The nanobody in this walk-through covers a largely helical surface of a helix-turn-helix domain-containing protein, where aromatic side chains lie among charged and polar ones.

Target: MEKYLTSNSVCEMFHISKRTLNRWQEKTPWGVPFPAPAFGSDGGTMKRYLTTEVIAWEEKCQVSEPVKKAI

Starting binder: EVQVVESGGGLVQPGGSLRLSCAASGFSSGSTVMGMGWYRQAPGNQHERVAIIMFIGTTNYPDSVKGRFTISRDNAKNTGYLQMNSLKSEDTAVYYCATEILDDDDTLYEYWGQGTQVTVSS

Predicted complex (target, then binder):
Amino acid sequence: MEKYLTSNSVCEMFHISKRTLNRWQEKTPWGVPFPAPAFGSDGGTMKRYLTTEVIAWEEKCQVSEPVKKAI
Amino acid sequence: EVQVVESGGGLVQPGGSLRLSCAASGFSSGSTVMGMGWYRQAPGNQHERVAIIMFIGTTNYPDSVKGRFTISRDNAKNTGYLQMNSLKSEDTAVYYCATEILDDDDTLYEYWGQGTQVTVSS
């Protein structure tokens, strides 16, 4: 896995839309915020996410309670 | 209606192998199966998670099964698998598949199957 991920790569990886990825900057359904881009911004340099931070986020989600559970 | 169905359980001798399957269906278009986990429960015990596979393909196992159990998933079929090798009598339990499904309004739901019995006995 590369050192950095683009927004497109993150969306493909998690099977989400860019709209959902934008919402995840504030809050995710696991209650663990998605990491901020290492650099880049909306309307500026293309956003890049550190792969190690995304993996760490995923590991935290493994142990977190989901925000909502089905029966 | 969402359904999660396990299969592949049975009776096996110590040292043997089994492959469990977990099929998820009935979720709405726009929903995504984000995670799959396998849990087991023996009589008198609480549920123990024995494997989880997350959406980027990272996995986690407790020491009790590490090196013997392997979780995998086929996203095209919304099916997960648990390969269990070198089975021991201590592995005897009902095995449950649990799925995390993200719907199109960014809500995460957890669905469980009904369980499949695995018995490891001479």
């Amino acid at each position: 896995m590369e050192k950095y991920l683009t927004s497109n790569s993150v969306c493909e990886m998690f099977h989400i839309s860019k709209r959902t990825l934008n919402r995840w900057q504030e809050k995710t359904p696991w209650g663990v915020p998605f990491p901020a881009p290492a650099f880049g911004s909306d309307g500026g340099t293309m956003k890049r996410y550190l792969t190690t931070e995304v993996i760490a986020w995923e590991e935290k989600c493994q142990v977190s309670e989901p925000v909502k559970k089905a029966i | 209606e969402v359904q999660v169905v396990e299969s592949g359980g049975g009776l096996v001798q110590p040292g043997g192998s089994l492959r469990l399957s977990c099929a998820a269906s009935g979720f709405s278009s726009g929903s995504t199966v984000m995670g799959m986990g396998w849990y087991r429960q023996a009589p008198g015990n609480q549920h123990e998670r024995v494997a989880i596979i997350m959406f980027i393909g990272t996995t986690n196992y407790p020491d009790s099964v590490k090196g013997r159990f392997t979780i995998s998933r086929d996203n095209a079929k919304n099916t997960g698998y648990l390969q269990m090798n070198s089975l021991k009598s201590e592995d005897t339990a009902v095995y449950y598949c649990a799925t995390e499904i993200l719907d199109d309004d960014d809500t995460l739901y957890e669905y469980w199957g009904q369980g499949t019995q695995v018995t490891v006995s001479s």

Every effect on binding described here is a prediction from modeled structures, and none is a measurement. Residues are numbered sequentially along each chain, not by an antibody scheme. Each trial makes substitutions in the parent sequence, the best design so far.

## Trial 1: D106N+T107V

In the binder's CDR3 loop, Asp106 forms a salt bridge with target Arg23, hydrogen-bonds to Trp24 and rests against Thr20 and Pro29. Its neighbor Thr107 has no lasting contact. Predicted binding is essentially unchanged, and neither substitution is kept. Asn106 loses the salt bridge but retains the hydrogen bond, suggesting that the charge is dispensable.

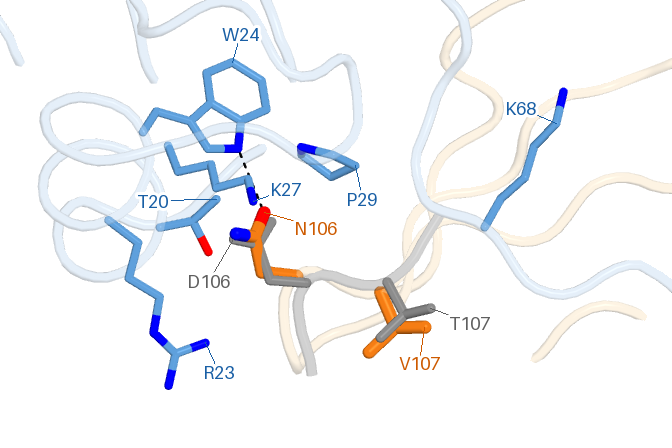
D106N+T107V near target Arg23, Trp24 and Pro29, with old side chains gray, new ones orange and target residues blue. Only one of the repeated predictions is pictured each time, with dashes for its possible hydrogen bonds; the text counts only contacts that most of the models share.

## Trial 2: T58H

Binder Thr58, in CDR2, lies against target Glu58 and hydrogen-bonds to it. The variant is inferior by the score. Histidine cannot be placed reliably, so a poor fit for its larger ring is only a guess.

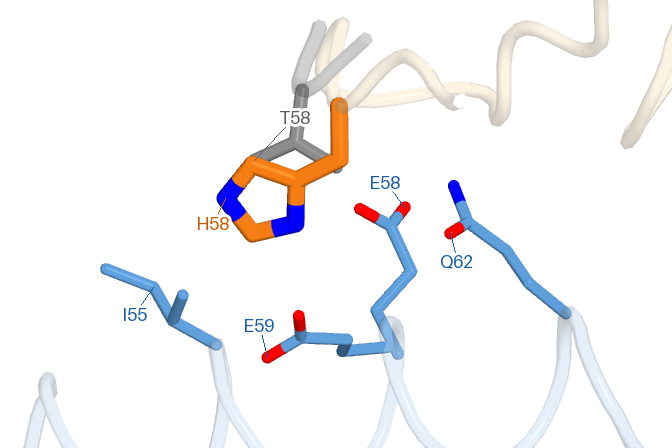
T58H near target Glu58, Glu59 and Gln62.

## Trial 3: I56N

Ile56 of CDR2 touches target Met13, Phe14 and Glu58, and its backbone hydrogen-bonds to that glutamate. Predicted binding is sharply reduced. The model leaves the asparagine's position uncertain, but a polar amide probably suits this greasy patch poorly.

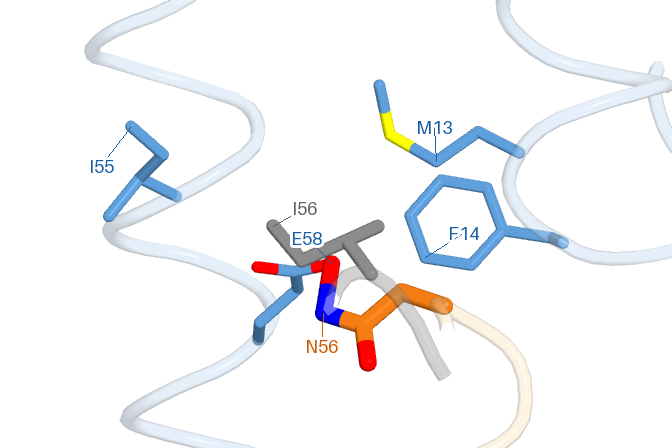
I56N beside target Met13, Phe14 and Glu58.

## Trial 4: I56L+E100Q

Binder Ile56, on that same patch, changes together with CDR3 Glu100, which hydrogen-bonds to target Trp30. The pair is superior by the score and enters the parent sequence. Leu56 keeps the contacts with target Met13 and Glu58, Gln100 keeps the hydrogen bond, and binder Asp106 now also leans on target Trp24. Neither substitution can be credited alone.

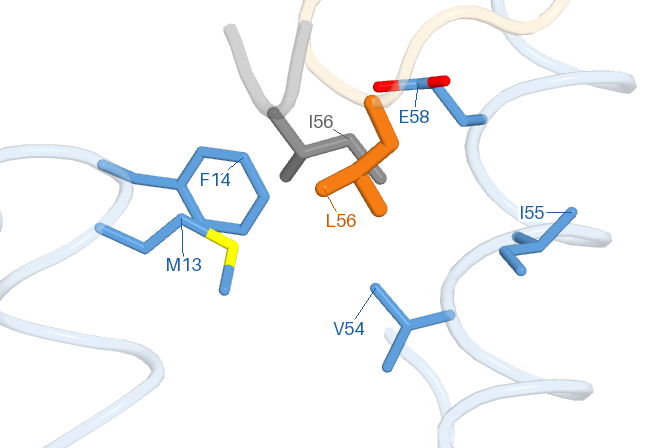
I56L beside target Met13, Phe14 and Glu58.

## Trial 5: T107V

Binder Thr107 still has no consistent partner on the target. Valine leaves predicted binding about the same and is not retained. It finds no partner either, which may explain the indifference.

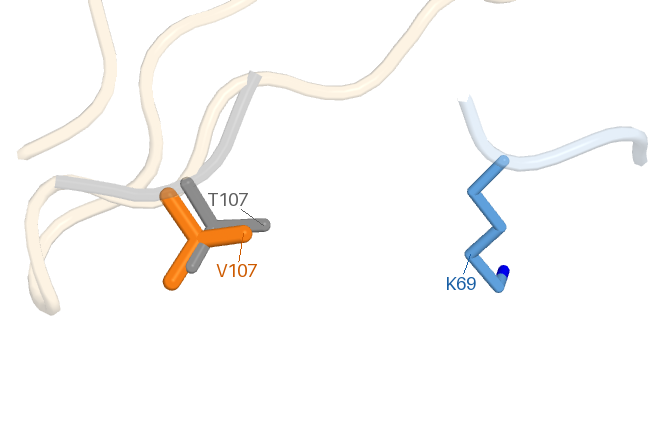
T107V near target Lys69.

## Trial 6: Q100V

Binder Gln100 hydrogen-bonds to target Trp30. With valine, predicted binding is reduced. This short, nonpolar side chain makes no stable contact, and the likely cost is the hydrogen bond that both glutamate and glutamine can accept.

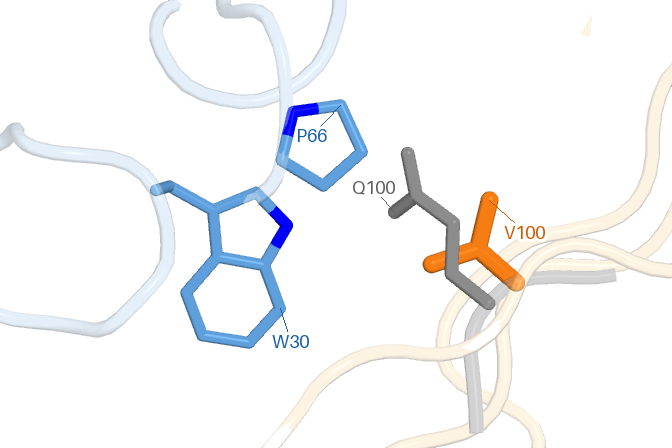
Q100V near target Trp30 and Pro66.

## Trial 7: F55H

Phe55 of CDR2 sits against target Met13 and Phe14, with its backbone bonded to target Glu58. Histidine is inferior by the score. It keeps the Phe14 and Glu58 contacts but trades packing against Met13 for a hydrogen bond to that residue's backbone. An added hydrogen bond need not be a net gain.

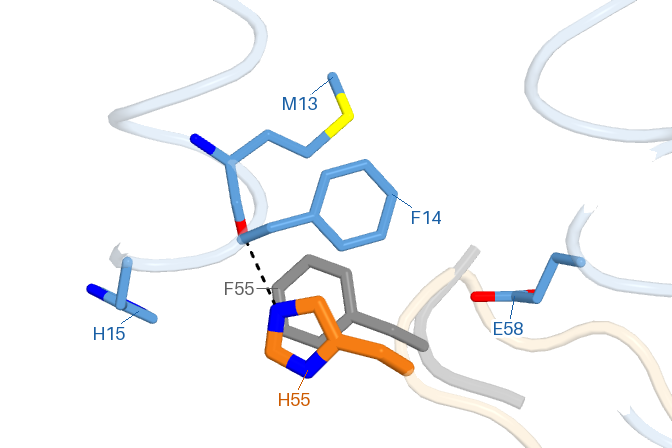
F55H beside target Met13, Phe14 and Glu58.

## Trial 8: F55K

Lysine now replaces binder Phe55 at its contact with target Met13 and Phe14. Predicted binding is improved, and Lys55 is carried forward. It retains the Phe14 contact and the backbone bond to target Glu58, while binder Thr32 and Leu56 gain contacts with target His15 and Phe14, respectively. Histidine brings those gains too, so the contacts do not explain the difference.

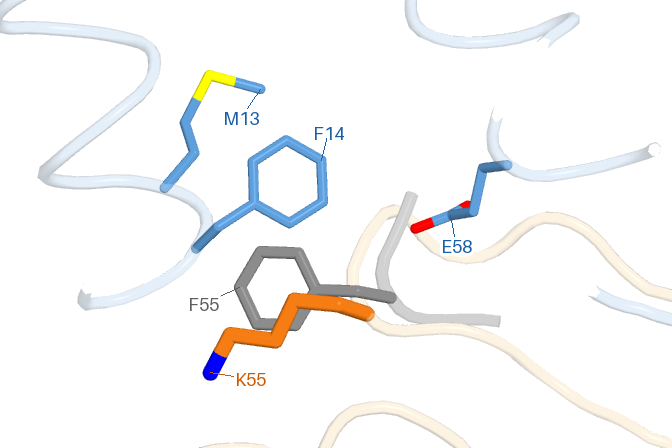
F55K beside target Met13, Phe14 and Glu58.

## Trial 9: S31Y

Ser31 of CDR1 only grazes target His15. The variant is level with the parent sequence by the score, so serine stays. Tyrosine settles on no target residue, and its extra bulk apparently goes unused.

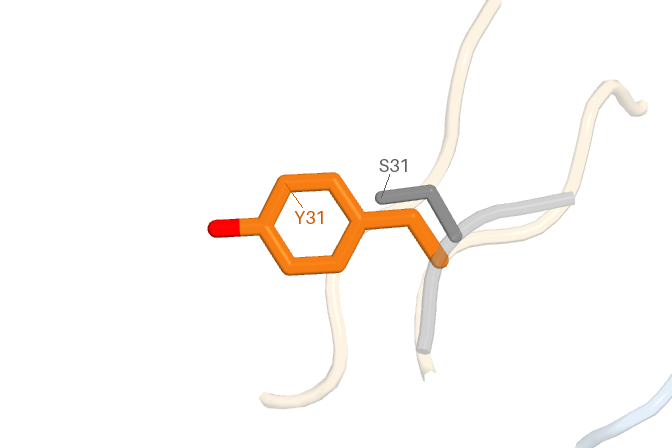
S31Y, with no target residue close enough to draw.

## Trial 10: D106N

Binder Asp106 pairs with the charge of target Arg23, hydrogen-bonds to Trp24 and touches Pro29. Asparagine proves superior by the score and joins the parent sequence. Of those interactions, only the salt bridge goes. Elsewhere, binder Thr32 gains a hydrogen bond to the backbone of target Phe14, and binder Met34 reaches target Trp24, which may outweigh the loss. The same substitution brings no gain alongside T107V in trial 1, so its value seems to depend on the surrounding sequence.

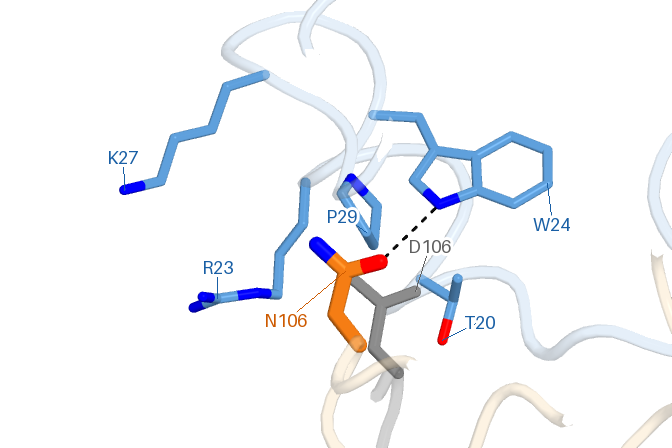
D106N near target Arg23, Trp24 and Pro29.

## Trial 11: T58I

Binder Thr58 now hydrogen-bonds to target Glu58 and Gln62 through both side chain and backbone, and rests against target Glu58 and Glu59. Isoleucine greatly reduces predicted binding. The packing survives but those hydrogen bonds vanish. Both residues are beta-branched, which points to the hydroxyl as the important feature.

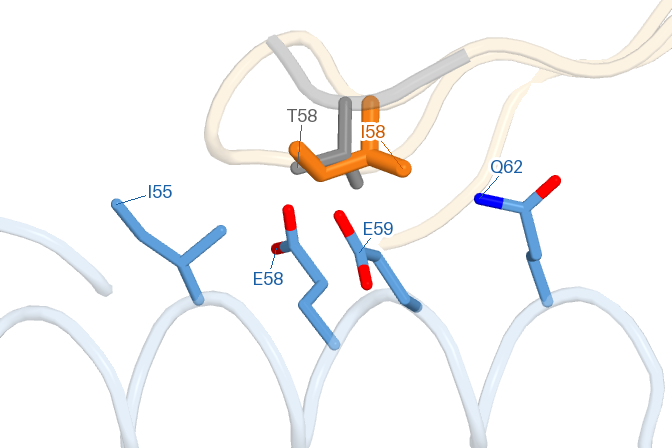
T58I near target Glu58, Glu59 and Gln62.

## Trial 12: M54K

Met54 of CDR2 nestles among target Trp30, Glu58 and Gln62. By the score, this variant is far inferior. The binder shifts, with Lys54 leaving Trp30 and hydrogen-bonding to the target backbone at Glu58, Glu59 and Cys61. Binder Thr32 and Arg49 lose their hydrogen bonds. A charged tip probably cannot occupy methionine's nonpolar seat.

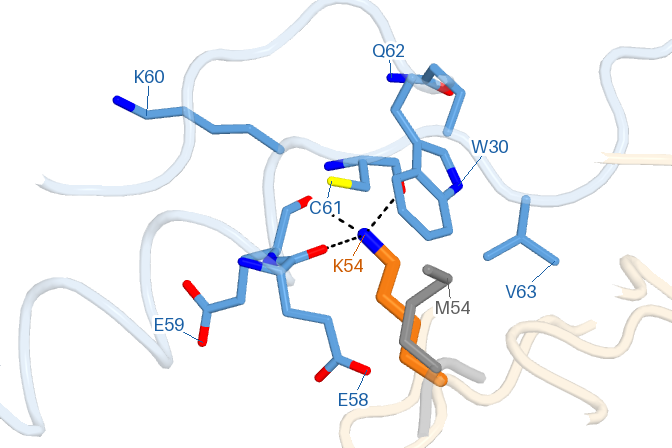
M54K among target Trp30, Glu58, Cys61 and Gln62.

## Trial 13: I52D+E110Q

Ile52 of CDR2 touches target Gln62, while Glu110 of CDR3 forms a salt bridge with target Lys68. Predicted binding is strongly reduced. Asp52 and Gln110 bond instead to the backbones of target Val63 and Ser64, respectively, and binder Arg49 and Met54 also let go of Gln62. The lost packing, the lost salt bridge or both could be responsible.

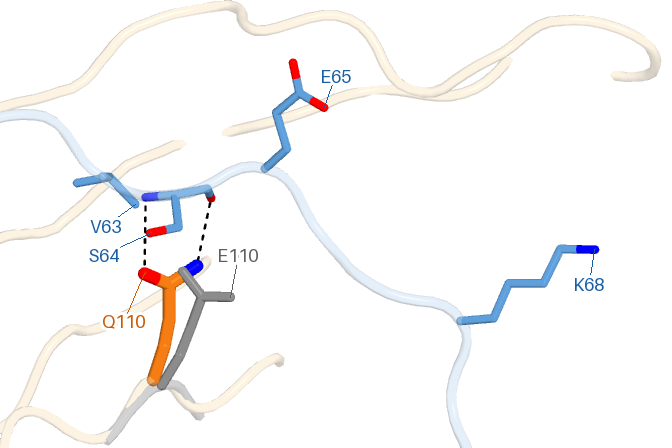
E110Q near target Ser64 and Lys68.

## Trial 14: T58K

This trial returns to binder Thr58 and its hydrogen bonds with target Glu58 and Gln62. Lysine is far inferior by the score. It merely rests against Gln62 and forms no salt bridge with the nearby glutamates. Opposite charge appears to be no replacement for a short, well-placed hydroxyl.

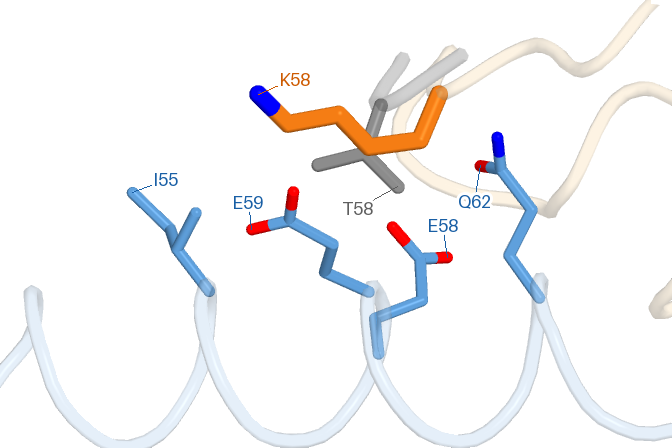
T58K near target Glu58, Glu59 and Gln62.

## Trial 15: I52T+N106G

Binder Ile52 contacts target Gln62, and binder Asn106 hydrogen-bonds to target Trp24 while touching Pro29. Together, the substitutions reduce predicted binding. Thr52 keeps its contact and adds a hydrogen bond to Gln62, whereas Gly106 loses Trp24 and only brushes Pro29. Removing the amide is a plausible cause, though the two effects cannot be separated.

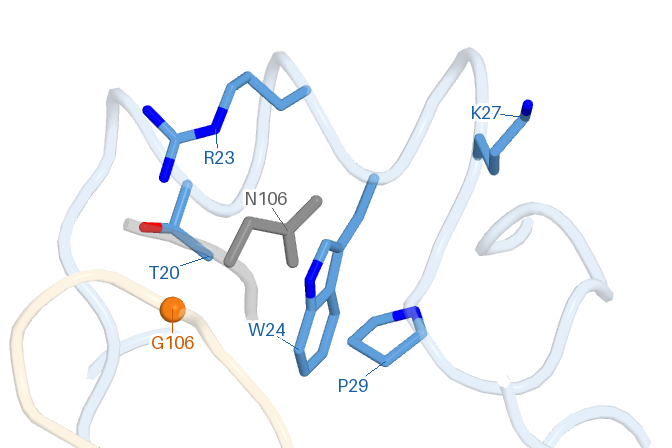
N106G near target Trp24 and Pro29.

## Trial 16: T107Q

In the current parent sequence, binder Thr107 lies against target Lys69. Predicted binding is effectively unchanged, so threonine remains. Glutamine makes the same contact, suggesting a tolerant position.

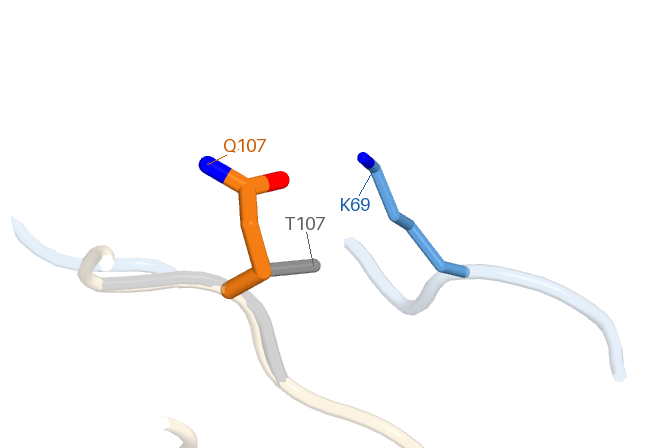
T107Q beside target Lys69.

## What the target wants

The best design carries F55K+I56L+E100Q+D106N. It is far superior to the start by the score, and its interface is predicted with confidence.

Final binder: EVQVVESGGGLVQPGGSLRLSCAASGFSSGSTVMGMGWYRQAPGNQHERVAIIMKLGTTNYPDSVKGRFTISRDNAKNTGYLQMNSLKSEDTAVYYCATQILDDDNTLYEYWGQGTQVTVSS

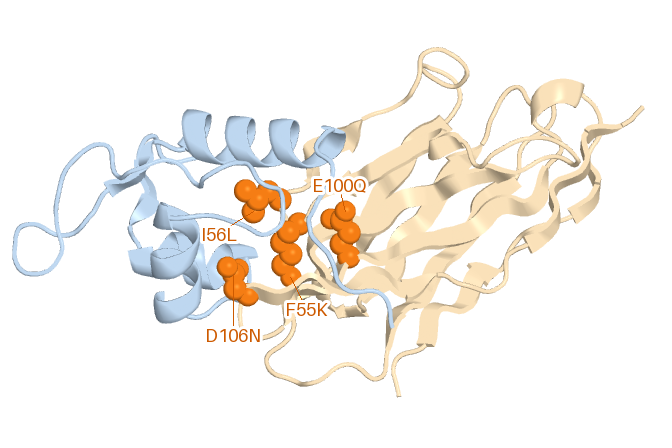
The final complex, with the target pale blue, the binder pale orange and side chains that differ from the start as orange spheres.

The predictions favor a binder whose CDR2 grips target Met13, Phe14, Glu58 and Gln62. On the binder, that means nonpolar methionine at 54, an aliphatic side chain such as leucine at 56, and hydrogen-bonding threonine at 58. At 55, lysine is preferred to either ring tested.

In CDR3, they favor a hydrogen-bonding side chain at 100 for target Trp30 and, in the later sequence, a neutral amide at 106 for target Trp24. Binder Ile52 and Glu110 are worth keeping, though the evidence comes only from paired substitutions. Changes tried at binder positions 31 and 107 make little difference.

The models argue most strongly against lysine at binder position 54, a polar amide at 56, and larger side chains without a hydroxyl at 58.